# Antibody substitutions against a winged helix-turn-helix protein

The target was a winged helix-turn-helix domain-containing protein from Alicyclobacillus.

Target sequence: MDTNFTQVALRPGLVLDFHREELVQDGLSVSLSKIQFRILHLLALHLGHPVRTDDIIEYAWGKERNISRSELYVYISRLRARVGDNPYSPKLIISIRGLGYLLRSEMEKSS

Starting antibody Fv, numbered sequentially along each chain: VH: QVQLVQSGAEVKKPGASVKVSCKASGYTSTFDFAHWVRQAPGQGLEWVGWILPSQDLTFYAQKFRGRVTMTRDTSISTAYMELSRLRSDDTAVYYCARVPVPRLGKKMSSPPWGRGTLVTVSS VL: QAVLTQPPSVSGAPGQRVTISCTGSSSGVVVLGLVHWYQQLPGTAPKLLIYEASKRPSGVPDRFSGSKSGTSASLAITGLQAEDEADYYCQSLDLSLQSHVFGGGTQLTVL

Structure prediction before any mutation:
């Protein structure tokens, strides 16, 4: 693990656990597929900053898989549902047109 | 290849605003971000935020939200950073840098930086 | 509490090896695999020296190297030269702030 932590809070009551490879919502585990976890994990390692589509695909499926942008879009849509992101105005998983996606936390650290 | 030319030094009073410019000469990618970093005299570096000029998207460090606005004018290849309600501890050199989103596993060249703009806030 | 801690100064004689540490603190959530190192010569803008902990941009001599272990990243300079006298900053992403953070800087003196 290349980090000084094992978890990232995405909003009050929602945490991504890197070690257990799961979401925890209000203390309860929310299952993720292996692909869903890898997508969310890479985005969380770059929290608040964009990750290119090609890098997401390679990280989640590996170099030898030809996953299309539209297939990734479907996985992102499912991830939004898993994290309870607002489908009309997403706050956690943000699309950057022509580039990729970013994950942002709704947590704000007190000064 | 790309050179960044920043506007000249500024002296401001507390409560005023300052707008610093950063003009790119040469070709830049539509996905190169303009990052702003400041350095108070004798102090270390502090990240202010980024703007993606091609899509007018911004992201500011929490410390500066509410006081900083980043804009651009793509017709003259220029990014701007405006900091309002200035106070003495905003005295710093403000640097811009044009930084691409990293391509994981790919070699990169050193991103260009401007020479900096000194902003002095004093009464 | 600094999120990234560097020694304030280091020194070495010409031809020697020096190292500069960058330690993530428990007050931040930093990704050490994405630590960058910058050199700042007096009166100049910072210059990227090492990215992603250990990679060198084009044009940086191989006597500059980076590594990571545990909660710490390290910059090593071998064959120390007079022009290496500068300030050195590590930088990473603090996920709790969704922001880039810099270490406090290390002043290298060549004796």
């Amino acid at each position: 693990m290349d980090t000084n932590f094992t978890q990232v809070a995405l909003r009050p009551g929602l945490v991504l656990d890197f070690h257990r490879e799961e979401l925890v919502q209000d203390g309860l585990s929310v299952s993720l597929s292996k692909i869903q976890f890898r997508i969310l994990h890479l985005l969380a390692l770059h929290l608040g900053h964009p990750v290119r589509t090609d890098d997401i695909i390679e990280y989640a499926w590996g170099k030898e898989r030809n996953i299309s942008r539209s297939e990734l879009y479907v996985y992102i849509s499912r991830l939004r549902a898993r994290v309870g992101d607002n489908p009309y105005s997403p706050k956690l998983i943000i699309s950057i047109r022509g580039l990729g996606y970013l994950l942002r936390s709704e947590m704000e650290k007190s000064s | 290849q790309v050179q960044l030319v920043q506007s000249g030094a500024e002296v401001k009073k507390p409560g005023a605003s300052v707008k610093v410019s950063c003009k790119a000469s040469g070709y830049t990618s539509t996905f190169d971000f303009a990052h702003w970093v400041r350095q108070a005299p004798g102090q270390g570096l502090e990240w202010v935020g980024w703007i993606l000029p091609s899509q007018d998207l911004t992201f500011y460090a929490q410390k500066f939200r509410g006081r900083v606005t980043m804009t651009r004018d793509t017709s003259i290849s220029t990014a701007y950073m405006e900091l309002s309600r200035l106070r003495s501890d905003d005295t710093a050199v403000y640097y811009c840098a044009r930084v691409p989103v990293p391509r994981l596993g790919k070699k990169m060249s050193s991103p260009p930086w401007g020479r900096g703009t000194l902003v002095t806030v004093s009464s | 509490q600094a999120v990234l801690t560097q020694p304030p100064s280091v020194s070495g004689a010409p031809g020697q090896r020096v190292t500069i540490s960058c330690t993530g603190s428990s007050s931040g959530v930093v990704v050490l695999g994405l630590v960058h190192w910058y050199q700042q010569l007096p009166g100049t803008a910072p210059k990227l020296l090492i990215y992603e902990a250990s990679k060198r941009p084009s044009g940086v001599p191989d006597r500059f190297s980076g590594s990571k272990s545990g909660t710490s990243a390290s910059l090593a300079i071998t064959g120390l030269q007079a022009e290496d006298e500068a300030d050195y900053y590590c930088q990473s992403l603090d996920l709790s702030l969704q922001s880039h953070v810099f270490g406090g800087g290390t002043q290298l003196t060549v004796l």

None of these antibodies was made or assayed, so every structure and binding effect is a prediction.

## Trial 1

Predicted affinity after heavy-chain Phe31Met and light-chain Leu34Val stood far below that of the parent sequence (the best design so far, here the starting antibody). Heavy-chain Phe31 had rested on target Gly98 and Leu99, and light-chain Leu34 on target His46. Smaller side chains may have covered these patches poorly, but no reliable model of the complex emerged.

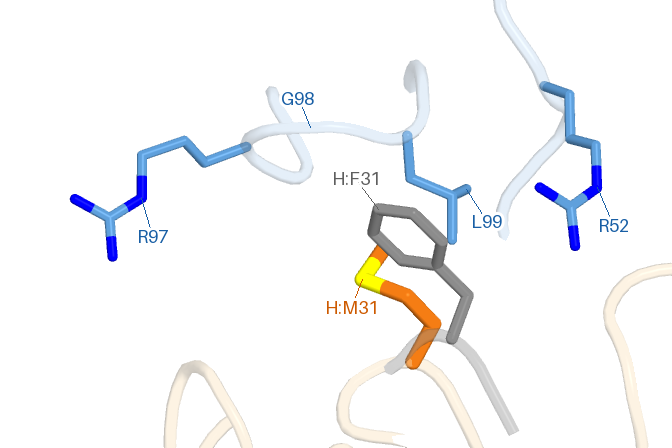
Heavy-chain Phe31Met near target Gly98 and Leu99, with the old side chain gray, the new one orange and target residues blue. Each close-up shows one of several predicted models, with close polar atoms joined by dashes; the description keeps to bonds found in a majority of the models.

## Trial 2

Once light-chain Val29Met and Leu95Phe were made, the modelled interaction was undermined. Both original side chains had touched target Phe5, with light-chain Leu95 also reaching target Leu47. Larger replacements may have crowded this hydrophobic patch, although the variant could not be placed confidently.

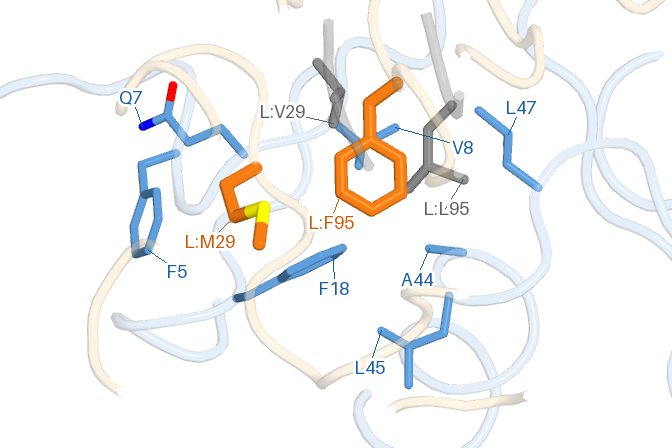
Light-chain Val29Met and Leu95Phe near target Phe5, Val8 and Leu47.

## Trial 3

For heavy-chain Phe59Asn with light-chain Gln98Phe, predicted binding was sharply down. Heavy-chain Phe59 had lain against target Gly48. Light-chain Gln98 had contacted target Leu47, Arg104 and Ser105, hydrogen-bonding to the serine's backbone. The new geometry was uncertain, but a phenylalanine side chain cannot make that bond, which may have contributed.

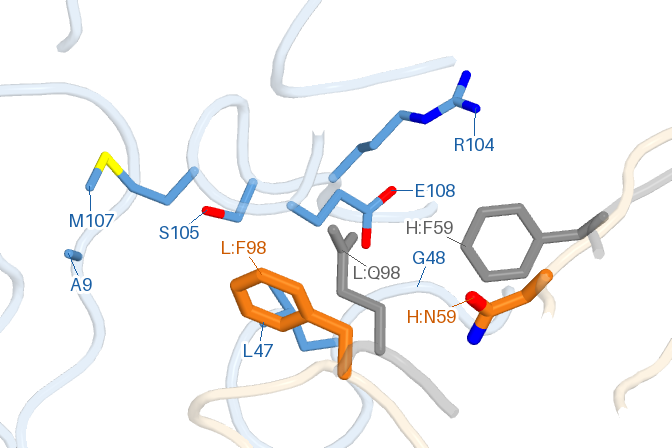
Heavy-chain Phe59Asn and light-chain Gln98Phe near target Leu47, Gly48 and Ser105.

## Trial 4

Swapped into the parent sequence, light-chain Leu32Arg and Ser99His did not appreciably alter predicted binding. The antibody shifted, and position 32 traded a backbone hydrogen bond with target Asp2 for a bond to the backbone of target Asn4. Position 99 made no lasting contact either way. Heavy-chain Trp50 gained contacts while light-chain Val29 and Val31 lost packing, perhaps an even exchange.

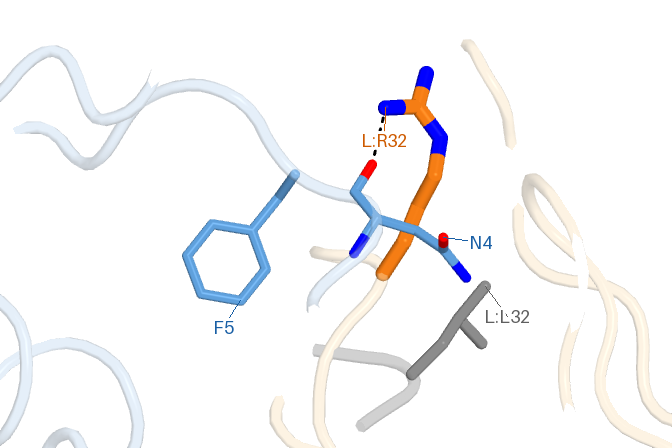
Light-chain Leu32Arg near target Asn4 and Phe5, with the old binder overlaid on the new pose.

## Trial 5

Computed affinity after heavy-chain Pro102His and light-chain Gln98Trp stood far below that of the parent sequence. The proline had only grazed target Arg52 and Asp55, whereas the glutamine had bonded to target Ser105. An aromatic ring at position 98 may again have fitted poorly, but there was no dependable structure, and either substitution could have been responsible.

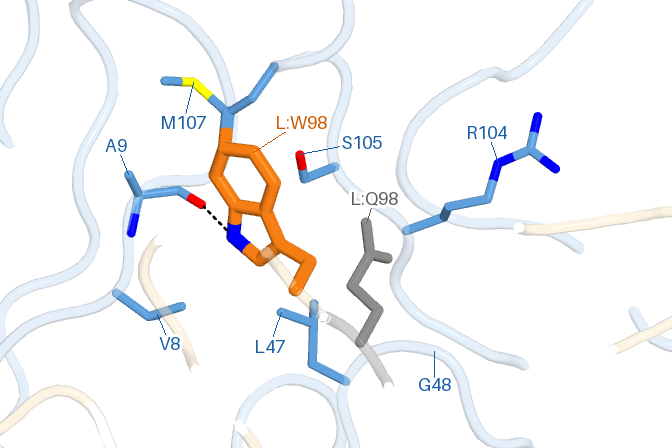
Light-chain Gln98Trp near target Leu47, Arg104 and Ser105.

## Trial 6

Once heavy-chain Phe31Leu and Val101Ile were made, the predicted interaction was severely undermined. The phenylalanine had covered target Gly98 and Leu99, and the valine had nestled against target Pro50, Arg52 and Leu99. Both replacements were hydrophobic, suggesting that shape mattered too, though their contacts could not be established.

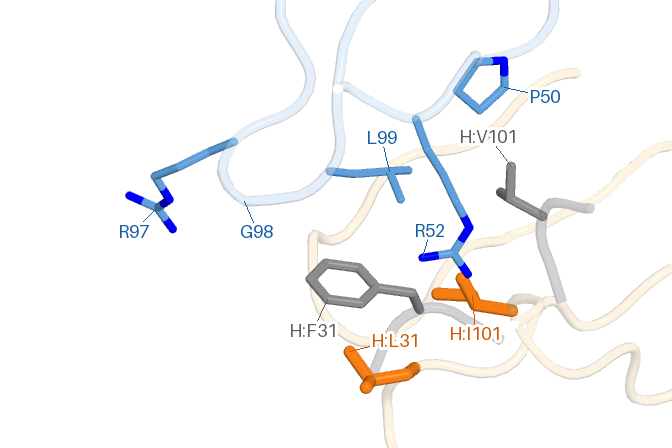
Heavy-chain Phe31Leu and Val101Ile, overlaid on the earlier pose, near target Pro50, Arg52 and Leu99.

## Trial 7

For heavy-chain Leu104Arg with light-chain Val29Asn, expected binding was flat. The arginine formed salt bridges with target Asp55 and Glu58, but gave up packing on target Leu42 and a backbone hydrogen bond to Asp55. The asparagine still touched target Phe5. Pairing charges means stripping away water, which may help explain why the bridges brought no net gain.

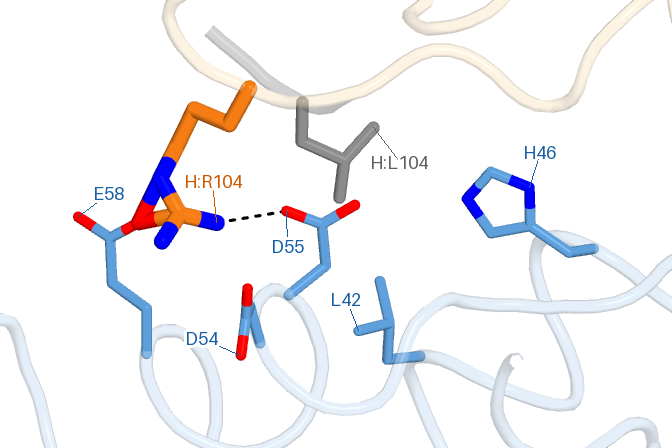
Heavy-chain Leu104Arg near target Leu42, Asp55 and Glu58.

## Trial 8

Introduced into the parent sequence, light-chain Gly28Thr and Leu95Ile left modelled binding about the same. As the antibody shifted, position 28 lost its backbone hydrogen bond to target Asn4. Position 95 kept target Phe5 and exchanged Leu47 for Val8, plausibly an equivalent hydrophobic partner. The starting antibody remained the parent sequence.

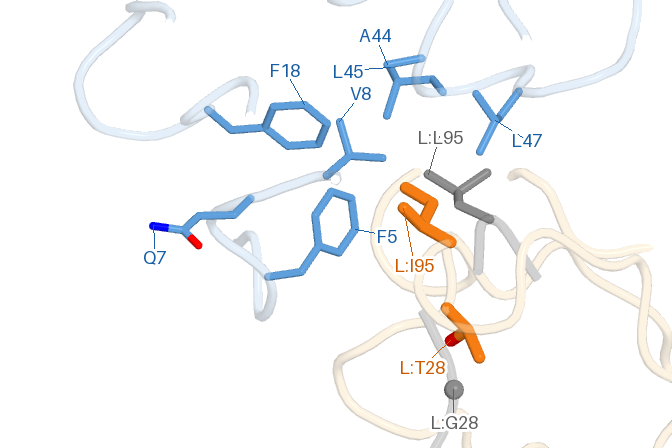
Light-chain Gly28Thr and Leu95Ile near target Phe5, Val8 and Leu47.

## Trial 9

Predicted affinity after heavy-chain Phe31Asp and light-chain Leu93Arg stood above that of the parent sequence, and both were carried forward. Position 31 let go of target Gly98 and Leu99, while position 93 kept target His49 but lost His46. These local losses did not explain the improvement. It may have arisen elsewhere: amid other gains and losses, heavy-chain Trp50 packed against target His49 and the backbone of heavy-chain Pro102 bonded to target Arg52.

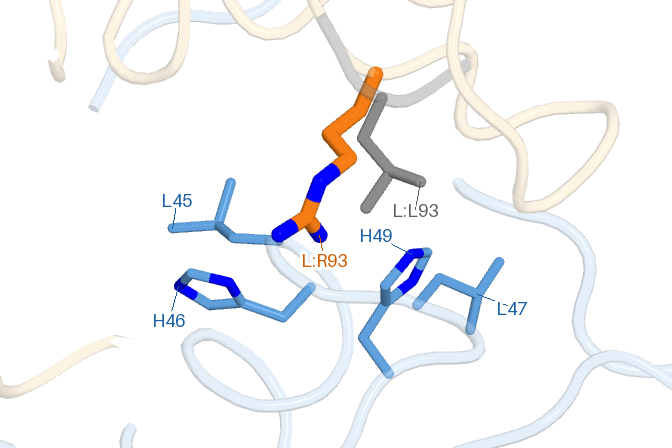
Light-chain Leu93Arg near target His46 and His49.

## Trial 10

Once heavy-chain Leu104Arg and light-chain Val29Ile were made, the computed interaction was weakened. The arginine formed a salt bridge with target Glu58 but lost the leucine's hold on target Asp55. The isoleucine reached target Phe5, which the valine no longer held in this parent sequence. Heavy-chain Trp50 and light-chain His100 lost hydrogen bonds to target His49, and the losses possibly outweighed the gains.

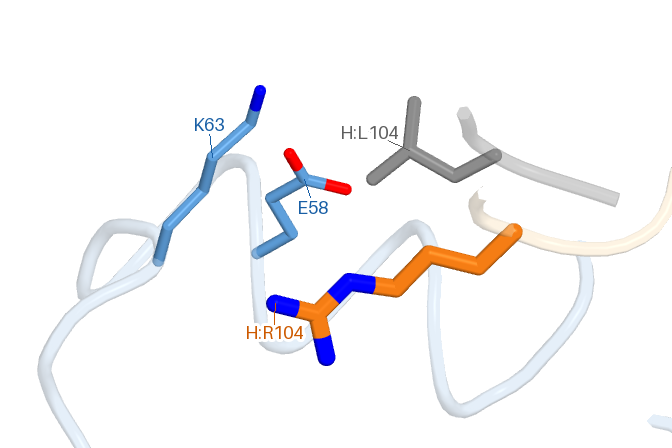
Heavy-chain Leu104Arg near target Glu58 and Lys63, with the old binder overlaid on the new pose.

## Trial 11

For heavy-chain Asp31Phe with light-chain Val29Ile, predicted binding was down. Neither position had made steady contact in the parent sequence. The phenylalanine returned to target Gly98 and Leu99, and the isoleucine met target Thr3 and Phe5, so the contacts did not account for the decline.

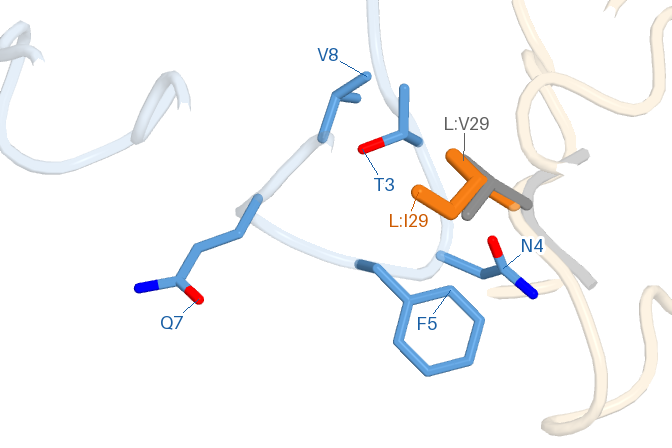
Light-chain Val29Ile near target Thr3 and Phe5.

## Trial 12

Swapped into the parent sequence, heavy-chain Phe33Leu and light-chain Val29Ile boosted predicted binding, and both were kept. The phenylalanine had touched target Pro50, whereas the leucine reached His49 as well. The isoleucine again met target Phe5. Heavy-chain Trp50, Leu57 and Phe59 gained packing, although hydrogen bonds to target His49 were lost. The smaller leucine may have let the heavy chain settle more closely, but neither substitution was tried alone.

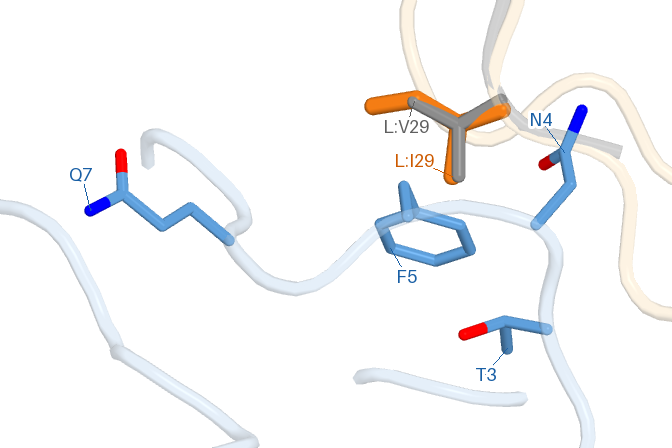
Light-chain Val29Ile near target Asn4 and Phe5.

## Trial 13

Modelled affinity after heavy-chain Thr28Val and Asp31Phe stood above that of the parent sequence, and both were carried forward. Position 28 had no stable contact before or after. Unlike the aspartate, the phenylalanine lay across target Arg97, Gly98 and Leu99, where glycine leaves the backbone open to a flat ring. Because Asp31Phe had accompanied a decline in trial 11, any benefit probably depended on the surrounding sequence.

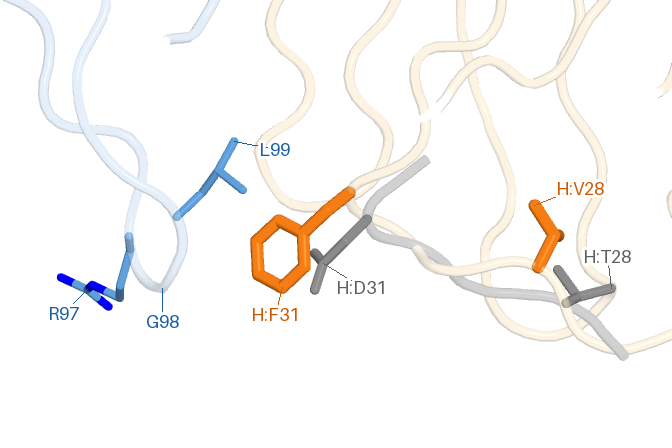
Heavy-chain Thr28Val and Asp31Phe, shown with target Arg97, Gly98 and Leu99.

## Trial 14

Once light-chain Ser27Asn and Leu34Tyr were made, the predicted interaction was preserved at about the level of the parent sequence, and neither was kept. Position 27 stayed disengaged. The tyrosine retained the leucine's packing on target His46, hydrogen-bonded to it and reached target Leu45. Meanwhile, heavy-chain Leu104 lost target Glu58, perhaps offsetting those additions.

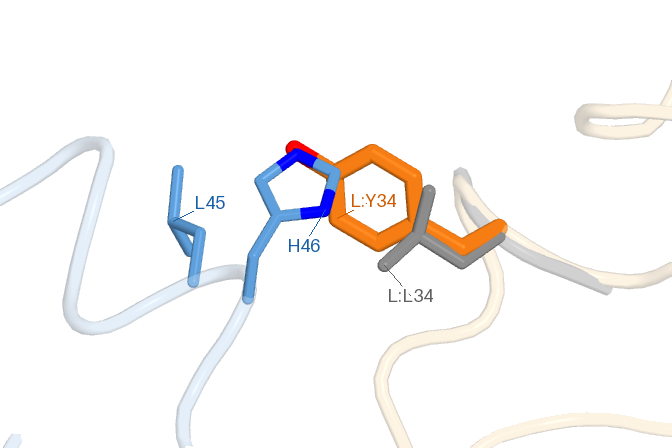
Light-chain Leu34Tyr near target Leu45 and His46.

## Trial 15

For light-chain Ser26Thr with Leu32Thr, computed binding was flat, and the parent sequence was retained. Position 26 lost a glancing contact with target Phe5, and position 32 went from a backbone hydrogen bond with target Asp2 to merely brushing it. Those contacts may have mattered little, or a new bond from light-chain Arg93 to target His46 may have compensated.

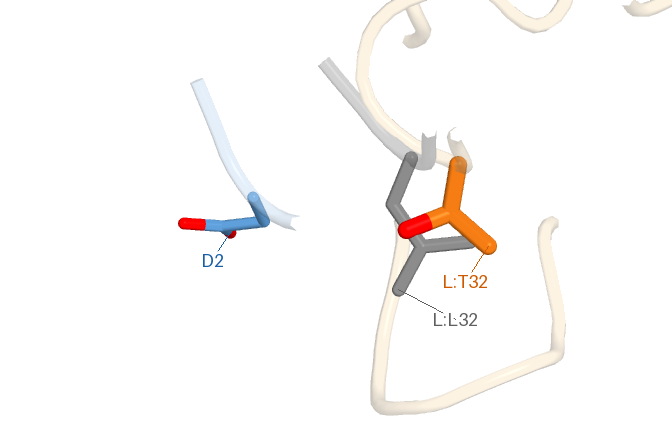
Light-chain Leu32Thr near target Asp2.

## Trial 16

Swapped into the parent sequence, heavy-chain Leu33Tyr and Val101Asp greatly impaired predicted binding. The tyrosine lost the leucine's contact with target His49 and only skimmed Pro50 and Leu99. The aspartate formed a salt bridge with target Arg52, but the valine's backbone bond to it disappeared, along with packing on target His49, Pro50 and Leu99. A charge pair probably could not replace that close fit.

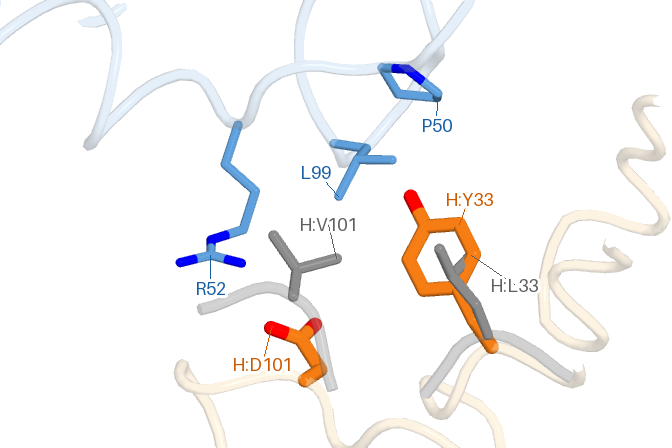
Heavy-chain Leu33Tyr and Val101Asp near target Pro50, Arg52 and Leu99, with the old binder overlaid on the new pose.

## The resulting design

The best design came from trial 13 and was predicted to bind far better than the start. It carried heavy-chain Thr28Val and Phe33Leu and light-chain Val29Ile and Leu93Arg, with heavy-chain Phe31 restored.

Its sequence: VH: QVQLVQSGAEVKKPGASVKVSCKASGYVSTFDLAHWVRQAPGQGLEWVGWILPSQDLTFYAQKFRGRVTMTRDTSISTAYMELSRLRSDDTAVYYCARVPVPRLGKKMSSPPWGRGTLVTVSS VL: QAVLTQPPSVSGAPGQRVTISCTGSSSGIVVLGLVHWYQQLPGTAPKLLIYEASKRPSGVPDRFSGSKSGTSASLAITGLQAEDEADYYCQSRDLSLQSHVFGGGTQLTVL

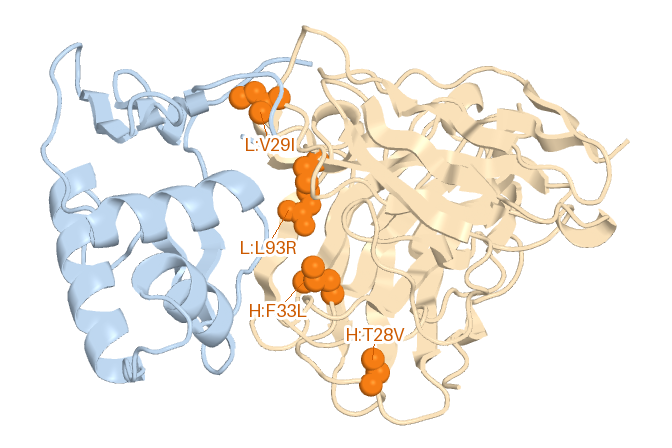
The whole complex, with the target pale blue, the antibody pale orange and side chains that differ from the start as orange spheres.

## What this target wants from a binder

The predictions favored hydrophobic heavy-chain residues over the target's loops: Leu33 and Val101 against target His49 and Pro50, and, depending on context, Phe31 across target Arg97 to Leu99. Heavy-chain Trp50 and Phe59 extended the packing, while the backbone of heavy-chain Val101, Pro102 and Leu104 bonded to target Arg52 or Asp55.

On the light chain, they favored Gln98 bonding to target Ser105, Arg93 against target His49, and branched aliphatic residues at 29 and 95 near target Phe5 and Leu47. Light-chain positions 26 to 28 and 32 appeared tolerant.

The predictions disfavored variants with aromatics at light-chain 95 or 98, or with heavy-chain Phe59 or Val101 replaced, and trading packing for salt bridges brought no gain. Since substitutions came in pairs, each single-position preference remains an inference.